User: What chemical problem does this site pose? The target is a RelE/StbE family mRNA interferase toxin from a Candidatus Levybacteria bacterium.

Target: MNQRRKDEFEIVLPSSGKGKRELELLHRRRKRQVEKALSKLRNNPTDYTVKGIEKINEHNLGEYTIRVSKGDRIYYDVDRKNKRVLLLRAGKHDLYRLL

Starting nanobody: QVQLVESGGGLVQAGGSLRLSCAASGNLRMVNSMGWYRQTPGSQRELVATIEVLFGQFAGNTNYVDSVKGRFTISGDNAKNTVYLQMSSLKPEDTAVYYCNLIEGDEDDGSVYNYWGQGTQVTVSS

Here is the predicted structure of the unmutated complex.
């Protein structure tokens, strides 16, 4: 059940660190909304026409963000060559505005 | 529509070991935890061990009832969607029917569902 469909992007979690803990906390708290967001990423993680996906190019947060809820986002990079979405951080909408 | 298939029970002498397995047939993306409960006739079903599921994987915290700590270990195989209970230093009081449990749901809407296997007998003789 961990297997993705042939044409989907694979979701890759951080193996350790702050981002892993953030993602786990958000998944516990917002499981359905997180899984809905991840479904969009599995389908097309760089589709700017999808409401909630934005390109941010923040050095410590990643290339993209996707809205999970009014106050929560997931931050990620995309590896198109290997069809992977590399989840990096999760948190409040304002996370990218912090120093 | 999660299906749970347990295996690995049986008769073992005190001090011996058994490994229980429980395979889940569906994806685990909405699953909160899997674990094991046990029951003797005339008693309520009691928690033995749980393992948290995050992002469809056995990656979270484990919990044990005090009476099995240090003797039992819960683990999971993400490729097989299977949880294991490794039981060591078994005692006659560990004799029970062991049930695999899966908890599915979403904290936000309060919908939480328990799924149970059919149970597997573990009998520890002295």
């Amino acid at each position: 059940m961990n297997q993705r469909r042939k044409d989907e992007f694979e979701i890759v979690l951080p193996s350790s660190g702050k981002g892993k803990r953030e993602l786990e906390l958000l998944h516990r708290r917002r499981k359905r909304q997180v899984e809905k967001a991840l479904s969009k990423l599995r389908n097309n993680p760089t589709d700017y026409t999808v409401k909630g996906i934005e390109k941010i190019n923040e050095h410590n947060l990643g290339e993209y963000t996707i809205r999970v809820s009014k106050g929560d986002r997931i931050y990620y990079d995309v590896d198109r060559k290997n069809k992977r979405v590399l989840l990096l951080r999760a948190g409040k909408h304002d996370l990218y505005r912090l120093l | 529509q999660v299906q749970l298939v347990e295996s690995g029970g049986g008769l073992v002498q005190a001090g011996g070991s058994l490994r229980l397995s429980c395979a889940a047939s569906g994806n685990l993306r909405m699953v909160n935890s899997m674990g094991w409960y046990r029951q003797t006739p005339g008693s309520q079903r009691e928690l033995v061990a749980t393992i948290e599921v995050l992002f469809g994987q056995f990656a979270g915290n484990t919990n044990y009832v005090d009476s099995v700590k240090g003797r039992f270990t819960i683990s999971g195989d993400n490729a097989k969607n299977t949880v294991y209970l490794q039981m060591s230093s078994l005692k006659p009081e560990d004799t029970a029917v062991y049930y695999c449990n899966l908890i599915e749901g979403d904290e936000d809407d309060g919908s939480v569902y328990n799924y149970w296997g059919q149970g597997t007998q573990v009998t520890v003789s002295s």

Expert: A binder must fit a largely helical surface crowded with positive charge, including R28, R29, R30, K31 and R32, beside acidic E24 and E35 and hydrophobic L13, L23 and L38. Both chains are numbered sequentially, without antibody numbering. All structures and mutation effects here come from a prediction model, not from measurement.

User: Each step mutates the template, the best design so far. What about binder V to A at position 31, S to T at 33 and D to H at 108?

Expert: In CDR1, V31 hydrogen-bonds through backbone to target K31, and S33 has no lasting contact. In CDR3, D108 forms a salt bridge with target R30. The variant is predicted to bind better and becomes the template. A31 keeps the bond, T33 stays clear, and H108 only grazes target R29 and R30. That salt bridge seems dispensable, but the contacts don't explain the gain.

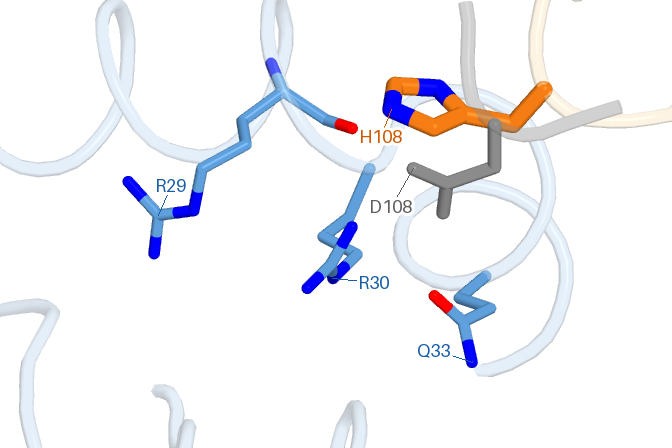
D to H at 108 near target R29, R30 and Q33, with the old side chain gray, the new orange and the target blue. Here and below, any dashes link polar atoms that lie close in one sampled model; the text follows the consensus of the predictions, so the two can differ.

User: And S to I at position 111?

Expert: S111, in CDR3, makes no regular target contact. Computed binding goes up, so the mutation is kept. I111 makes none either, but binder D106 now packs against target R29 and R30, and E107 gains a backbone hydrogen bond with target R28. Isoleucine may help indirectly by shaping the loop.

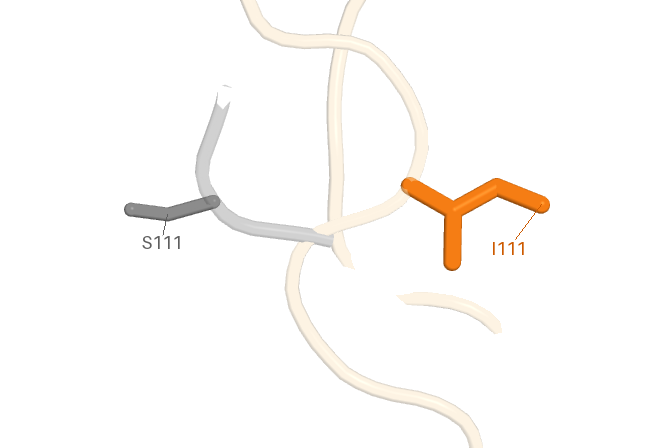
S to I at 111, with the old binder overlaid on the new pose.

User: L to Y at position 28, E to R at 52 and D to N at 106?

Expert: Binder L28 is off the interface, while E52 in CDR2 pairs with target R28. D106 lies against target R29 to K31 and hydrogen-bonds to the backbone of K31 and R32. The calculation strongly disfavors this set and finds no reliable complex. Removing two acids and adding arginine plausibly suits this basic surface poorly.

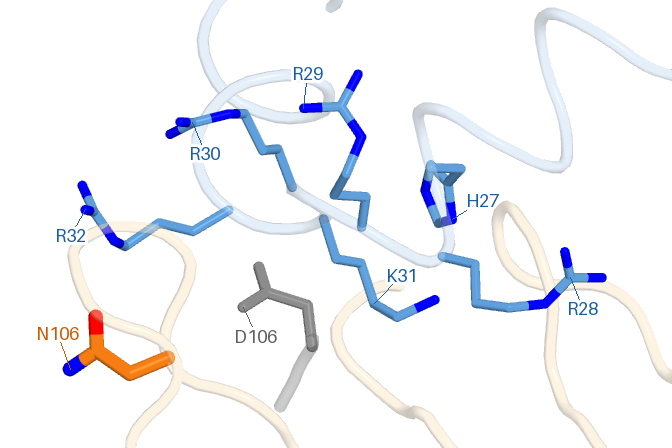
D to N at 106, overlaid on the template's pose by target H27 to R32.

User: L to M at position 54, with D to N at 106?

Expert: L54, in CDR2, rests on target E24, H27 and R28, and D106 holds the target backbone. Predicted binding is far worse, and the pose is uncertain. Asparagine's amide may be a poorer hydrogen-bond acceptor than a carboxylate, though methionine could also contribute.

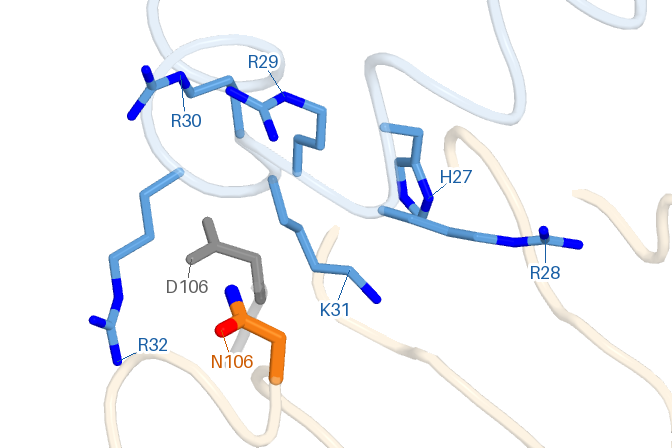
D to N at 106 beside target H27 to R32.

User: F to Y at position 55 and E to S at 107?

Expert: F55, in CDR2, sits among target L13, L23, H27 and L38, with a backbone bond to H27. E107 lies along target R28 and R29. A much weaker binder is expected. Y55 keeps its place, adding contact with V34 and a hydrogen bond to L23's backbone. However, S107 disengages, D106 loses its packing on target R29 and R30, and H108 loses a backbone bond to that R29. A loosened CDR3 may be responsible, though neither mutation is isolated.

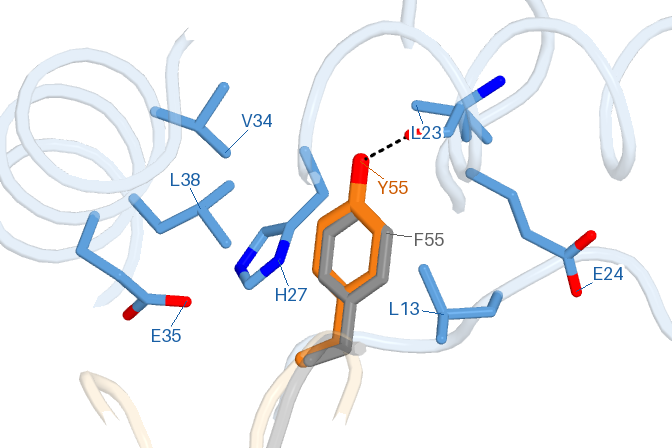
F to Y at 55 among target L13, L23, H27, V34 and L38.

User: What does G to D at position 105 do alone?

Expert: G105, in CDR3, just brushes target K31. Computed binding drops sharply, with no dependable pose, even though the added charge complements the site. The loop probably needs glycine's small size or backbone freedom beside D106.

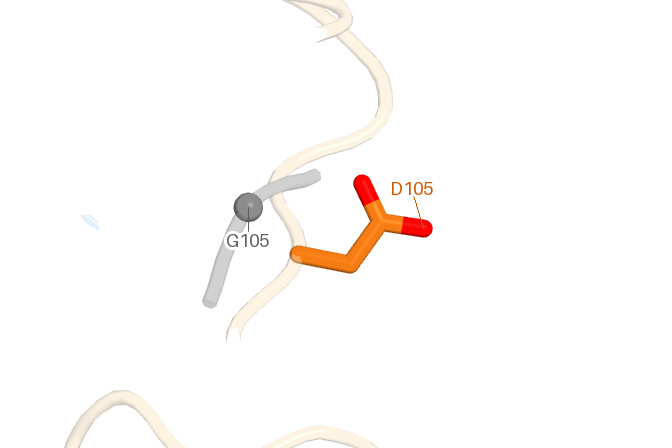
G to D at binder position 105.

User: V to T at position 112 and Y to S at 113?

Expert: Neither CDR3 residue has a persistent target contact. The calculation favors the pair, which joins the template. The new, smaller or more polar side chains also stay off the target, so contacts offer no explanation.

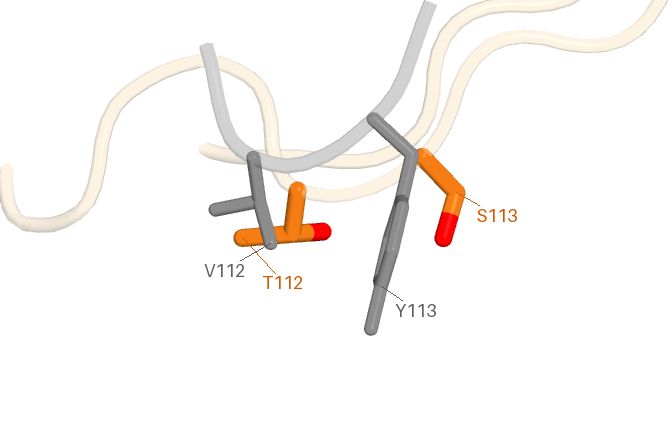
V to T at 112 and Y to S at 113 in the binder.

User: F to S at position 55, G to Y at 105 and D to M at 106?

Expert: F55 fills the hydrophobic patch, now including target V34. G105 skims target K31, and D106 bonds to the target backbone. This variant is predicted to bind far worse and cannot be placed reliably. Losing the ring, the glycine or the carboxylate could each matter.

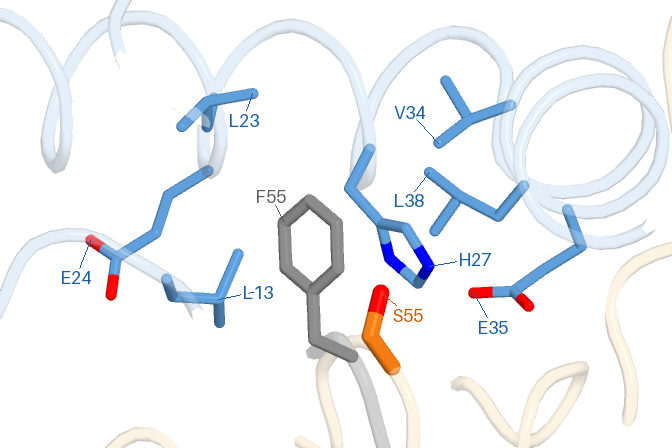
F to S at 55, overlaid on the template's pose near target L13, L23, H27, V34 and L38.

User: R to G at position 29, L to I at 54 and D to S at 109?

Expert: Binder R29, in CDR1, packs against target E35 and the like-charged R42. L54 covers target E24, H27 and R28, and D109, in CDR3, pairs with target R32. Computed binding falls steeply. G29 instead makes backbone bonds to target N2 and H27, I54 retains only E24, and S109 loses contact. This suggests a shifted, less well supported fit.

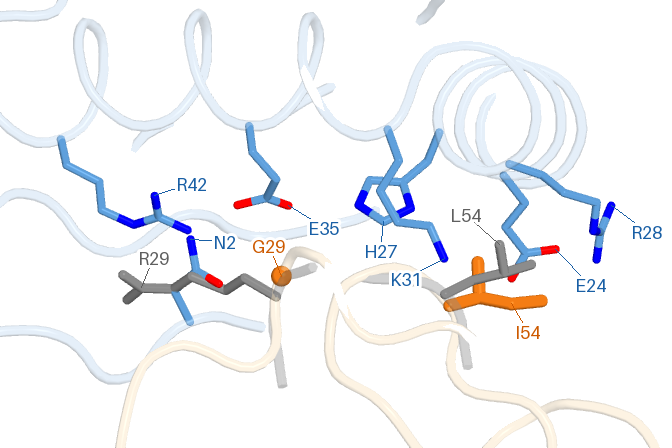
R to G at 29 and L to I at 54, with target N2, E24, H27, R28, E35 and R42.

User: F to P at position 55 and D to S at 106?

Expert: F55 occupies the hydrophobic patch, and D106 meets the backbone of target K31 and R32. The pair is heavily disfavored by the calculation, leaving the pose unresolved. Proline lacks the ring's reach and restricts the backbone, while serine is short and uncharged, so either could be at fault.

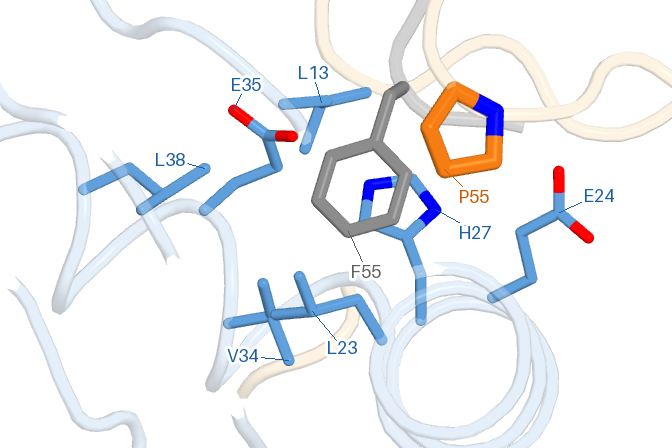
F to P at 55, overlaid on the template's pose near target L13, L23, H27, V34 and L38.

User: R to K at position 29, M to F at 30 and D to Q at 106?

Expert: Binder R29 touches target E35 and R42, and M30 lies across target K31, R32 and E35. D106 holds the target backbone. This is expected to be a far weaker binder, with no trustworthy structure. Lysine preserves charge, but phenylalanine is stiffer than methionine, and glutamine again removes the carboxylate.

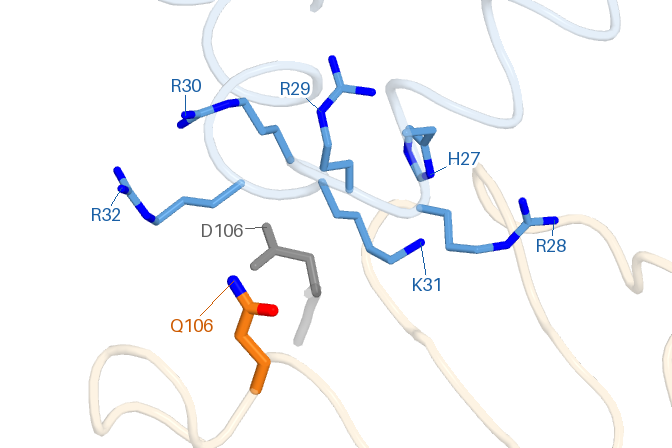
D to Q at 106, overlaid on the template's pose by target H27 to R32.

User: R to S at position 29, L to K at 54 and D to T at 109?

Expert: The old residues meet target E35 and R42, the E24, H27 and R28 surface, and R32, respectively. Predicted binding is much worse, and no clear pose emerges. Serine shortens the reach, lysine brings positive charge toward target R28, and threonine cannot form the salt bridge. Their shares are unknown.

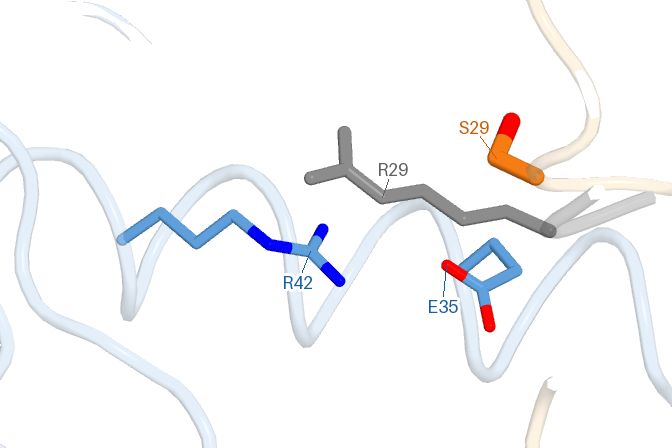
R to S at 29, overlaid on the template's pose near target E35 and R42.

User: A to W at position 31, E to N at 52 and D to Q at 106?

Expert: A31 bonds through backbone to target K31, E52 pairs with target R28, and D106 grips the target backbone. Computed binding goes far down, without a settled pose. Tryptophan may crowd a close approach, and both amides give up negative charge.

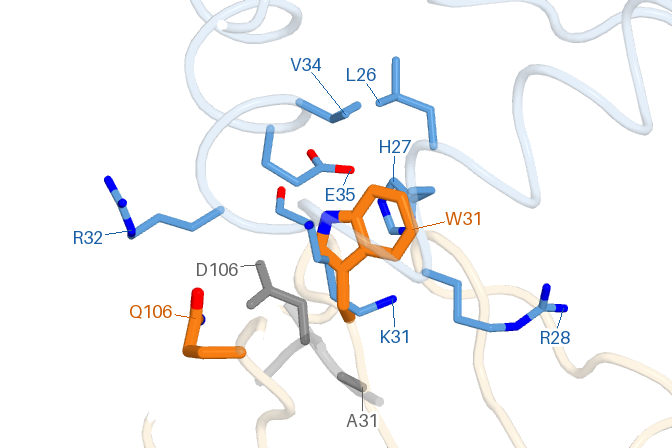
D to Q at 106 and A to W at 31, overlaid on the template's pose near target H27, R28, K31 and R32.

User: L to Y at position 54, by itself?

Expert: L54 nestles against target E24, H27 and R28. The calculation strongly disfavors tyrosine. Y54 hydrogen-bonds to R28, and binder E107 gains a salt bridge there, but the H27 contact disappears, as does binder V53's backbone bond to target K31. Leucine's shape apparently matters more than extra polar bonds, consistent with the other replacements here.

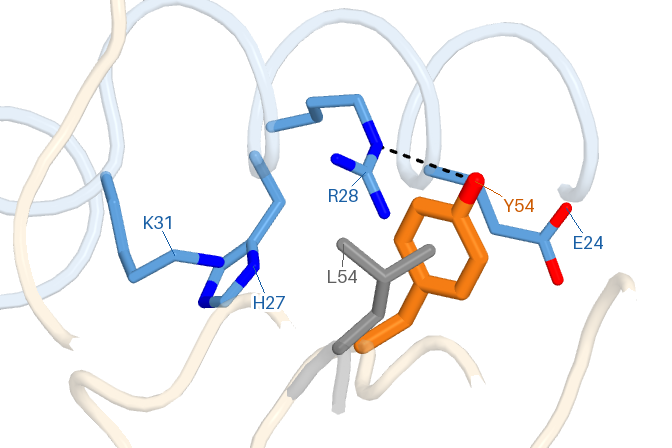
L to Y at 54 with target E24, H27, R28 and K31.

User: A to L at position 31, L to R at 54 and D to Y at 109?

Expert: A31 bonds to target K31, L54 rests on target E24, H27 and R28, and D109 pairs with target R32. A much weaker binder is predicted, and its placement is unclear. Added bulk and a more positive charge are both plausible causes.

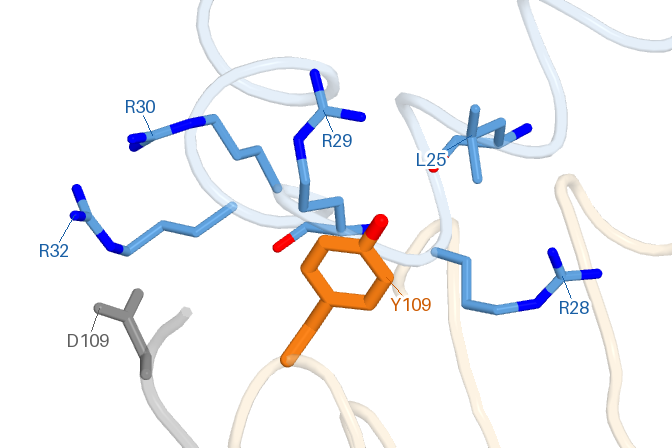
D to Y at 109, overlaid on the template's pose near target R28, R29, R30 and R32.

User: N to R at position 32 and H to E at 108?

Expert: Binder N32 grazes target K31. H108 shares a backbone bond with target R29, and packs against and hydrogen-bonds to target R30. Computed binding is essentially unchanged, so the template stays. The new arginine still only grazes K31, while E108 keeps the backbone bond and forms a salt bridge with R30. Position 108 seems tolerant, unless the two effects cancel.

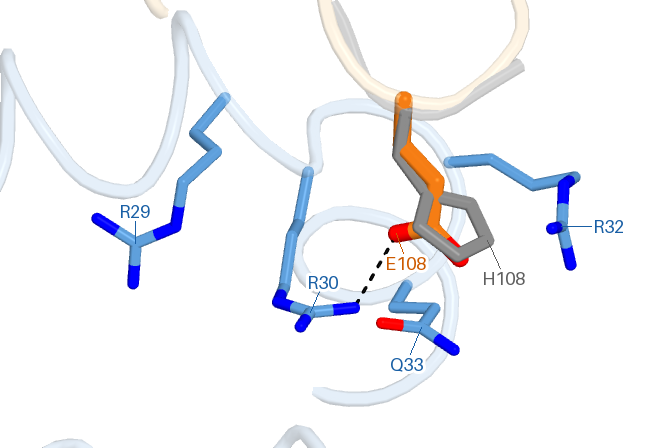
H to E at 108 near target R29, R30, R32 and Q33.

User: Which design is best overall, and what does this target want?

Expert: The best carries A31, T33, H108, I111, T112 and S113. It is predicted to bind far better than the start, with a confidently modelled interface.

Final nanobody: QVQLVESGGGLVQAGGSLRLSCAASGNLRMANTMGWYRQTPGSQRELVATIEVLFGQFAGNTNYVDSVKGRFTISGDNAKNTVYLQMSSLKPEDTAVYYCNLIEGDEHDGITSNYWGQGTQVTVSS

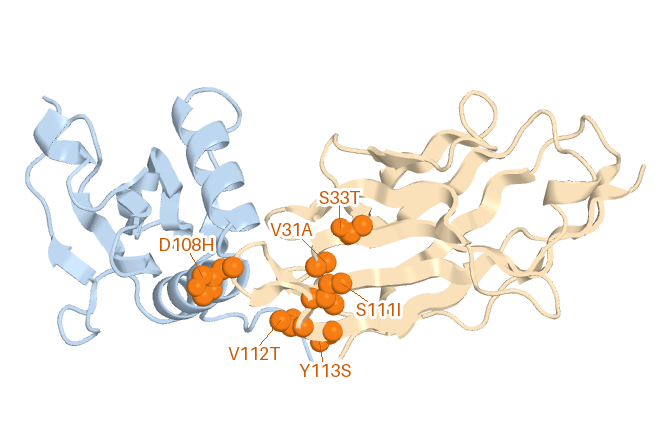
The final complex, with the target pale blue, the binder pale orange and mutated side chains as orange spheres.

The predictions favor an aromatic ring at binder position 55 for the hydrophobic patch, leucine at 54 beside target H27, and glycine at 105. They favor keeping acids at 52, 106, 107 and 109 along the target's basic stretch, the long R29 and M30 by target E35, and a small residue at 31, though these positions only change in combination.

Backbone bonds from binder positions 31, 53, 55, 107 and 108 complete the modelled fit. The calculation favors refining CDR3 outside the contact surface, as with I111. It argues against losing the carboxylate at 106, adding bulk at 54, or trading a close fit for extra charge pairs.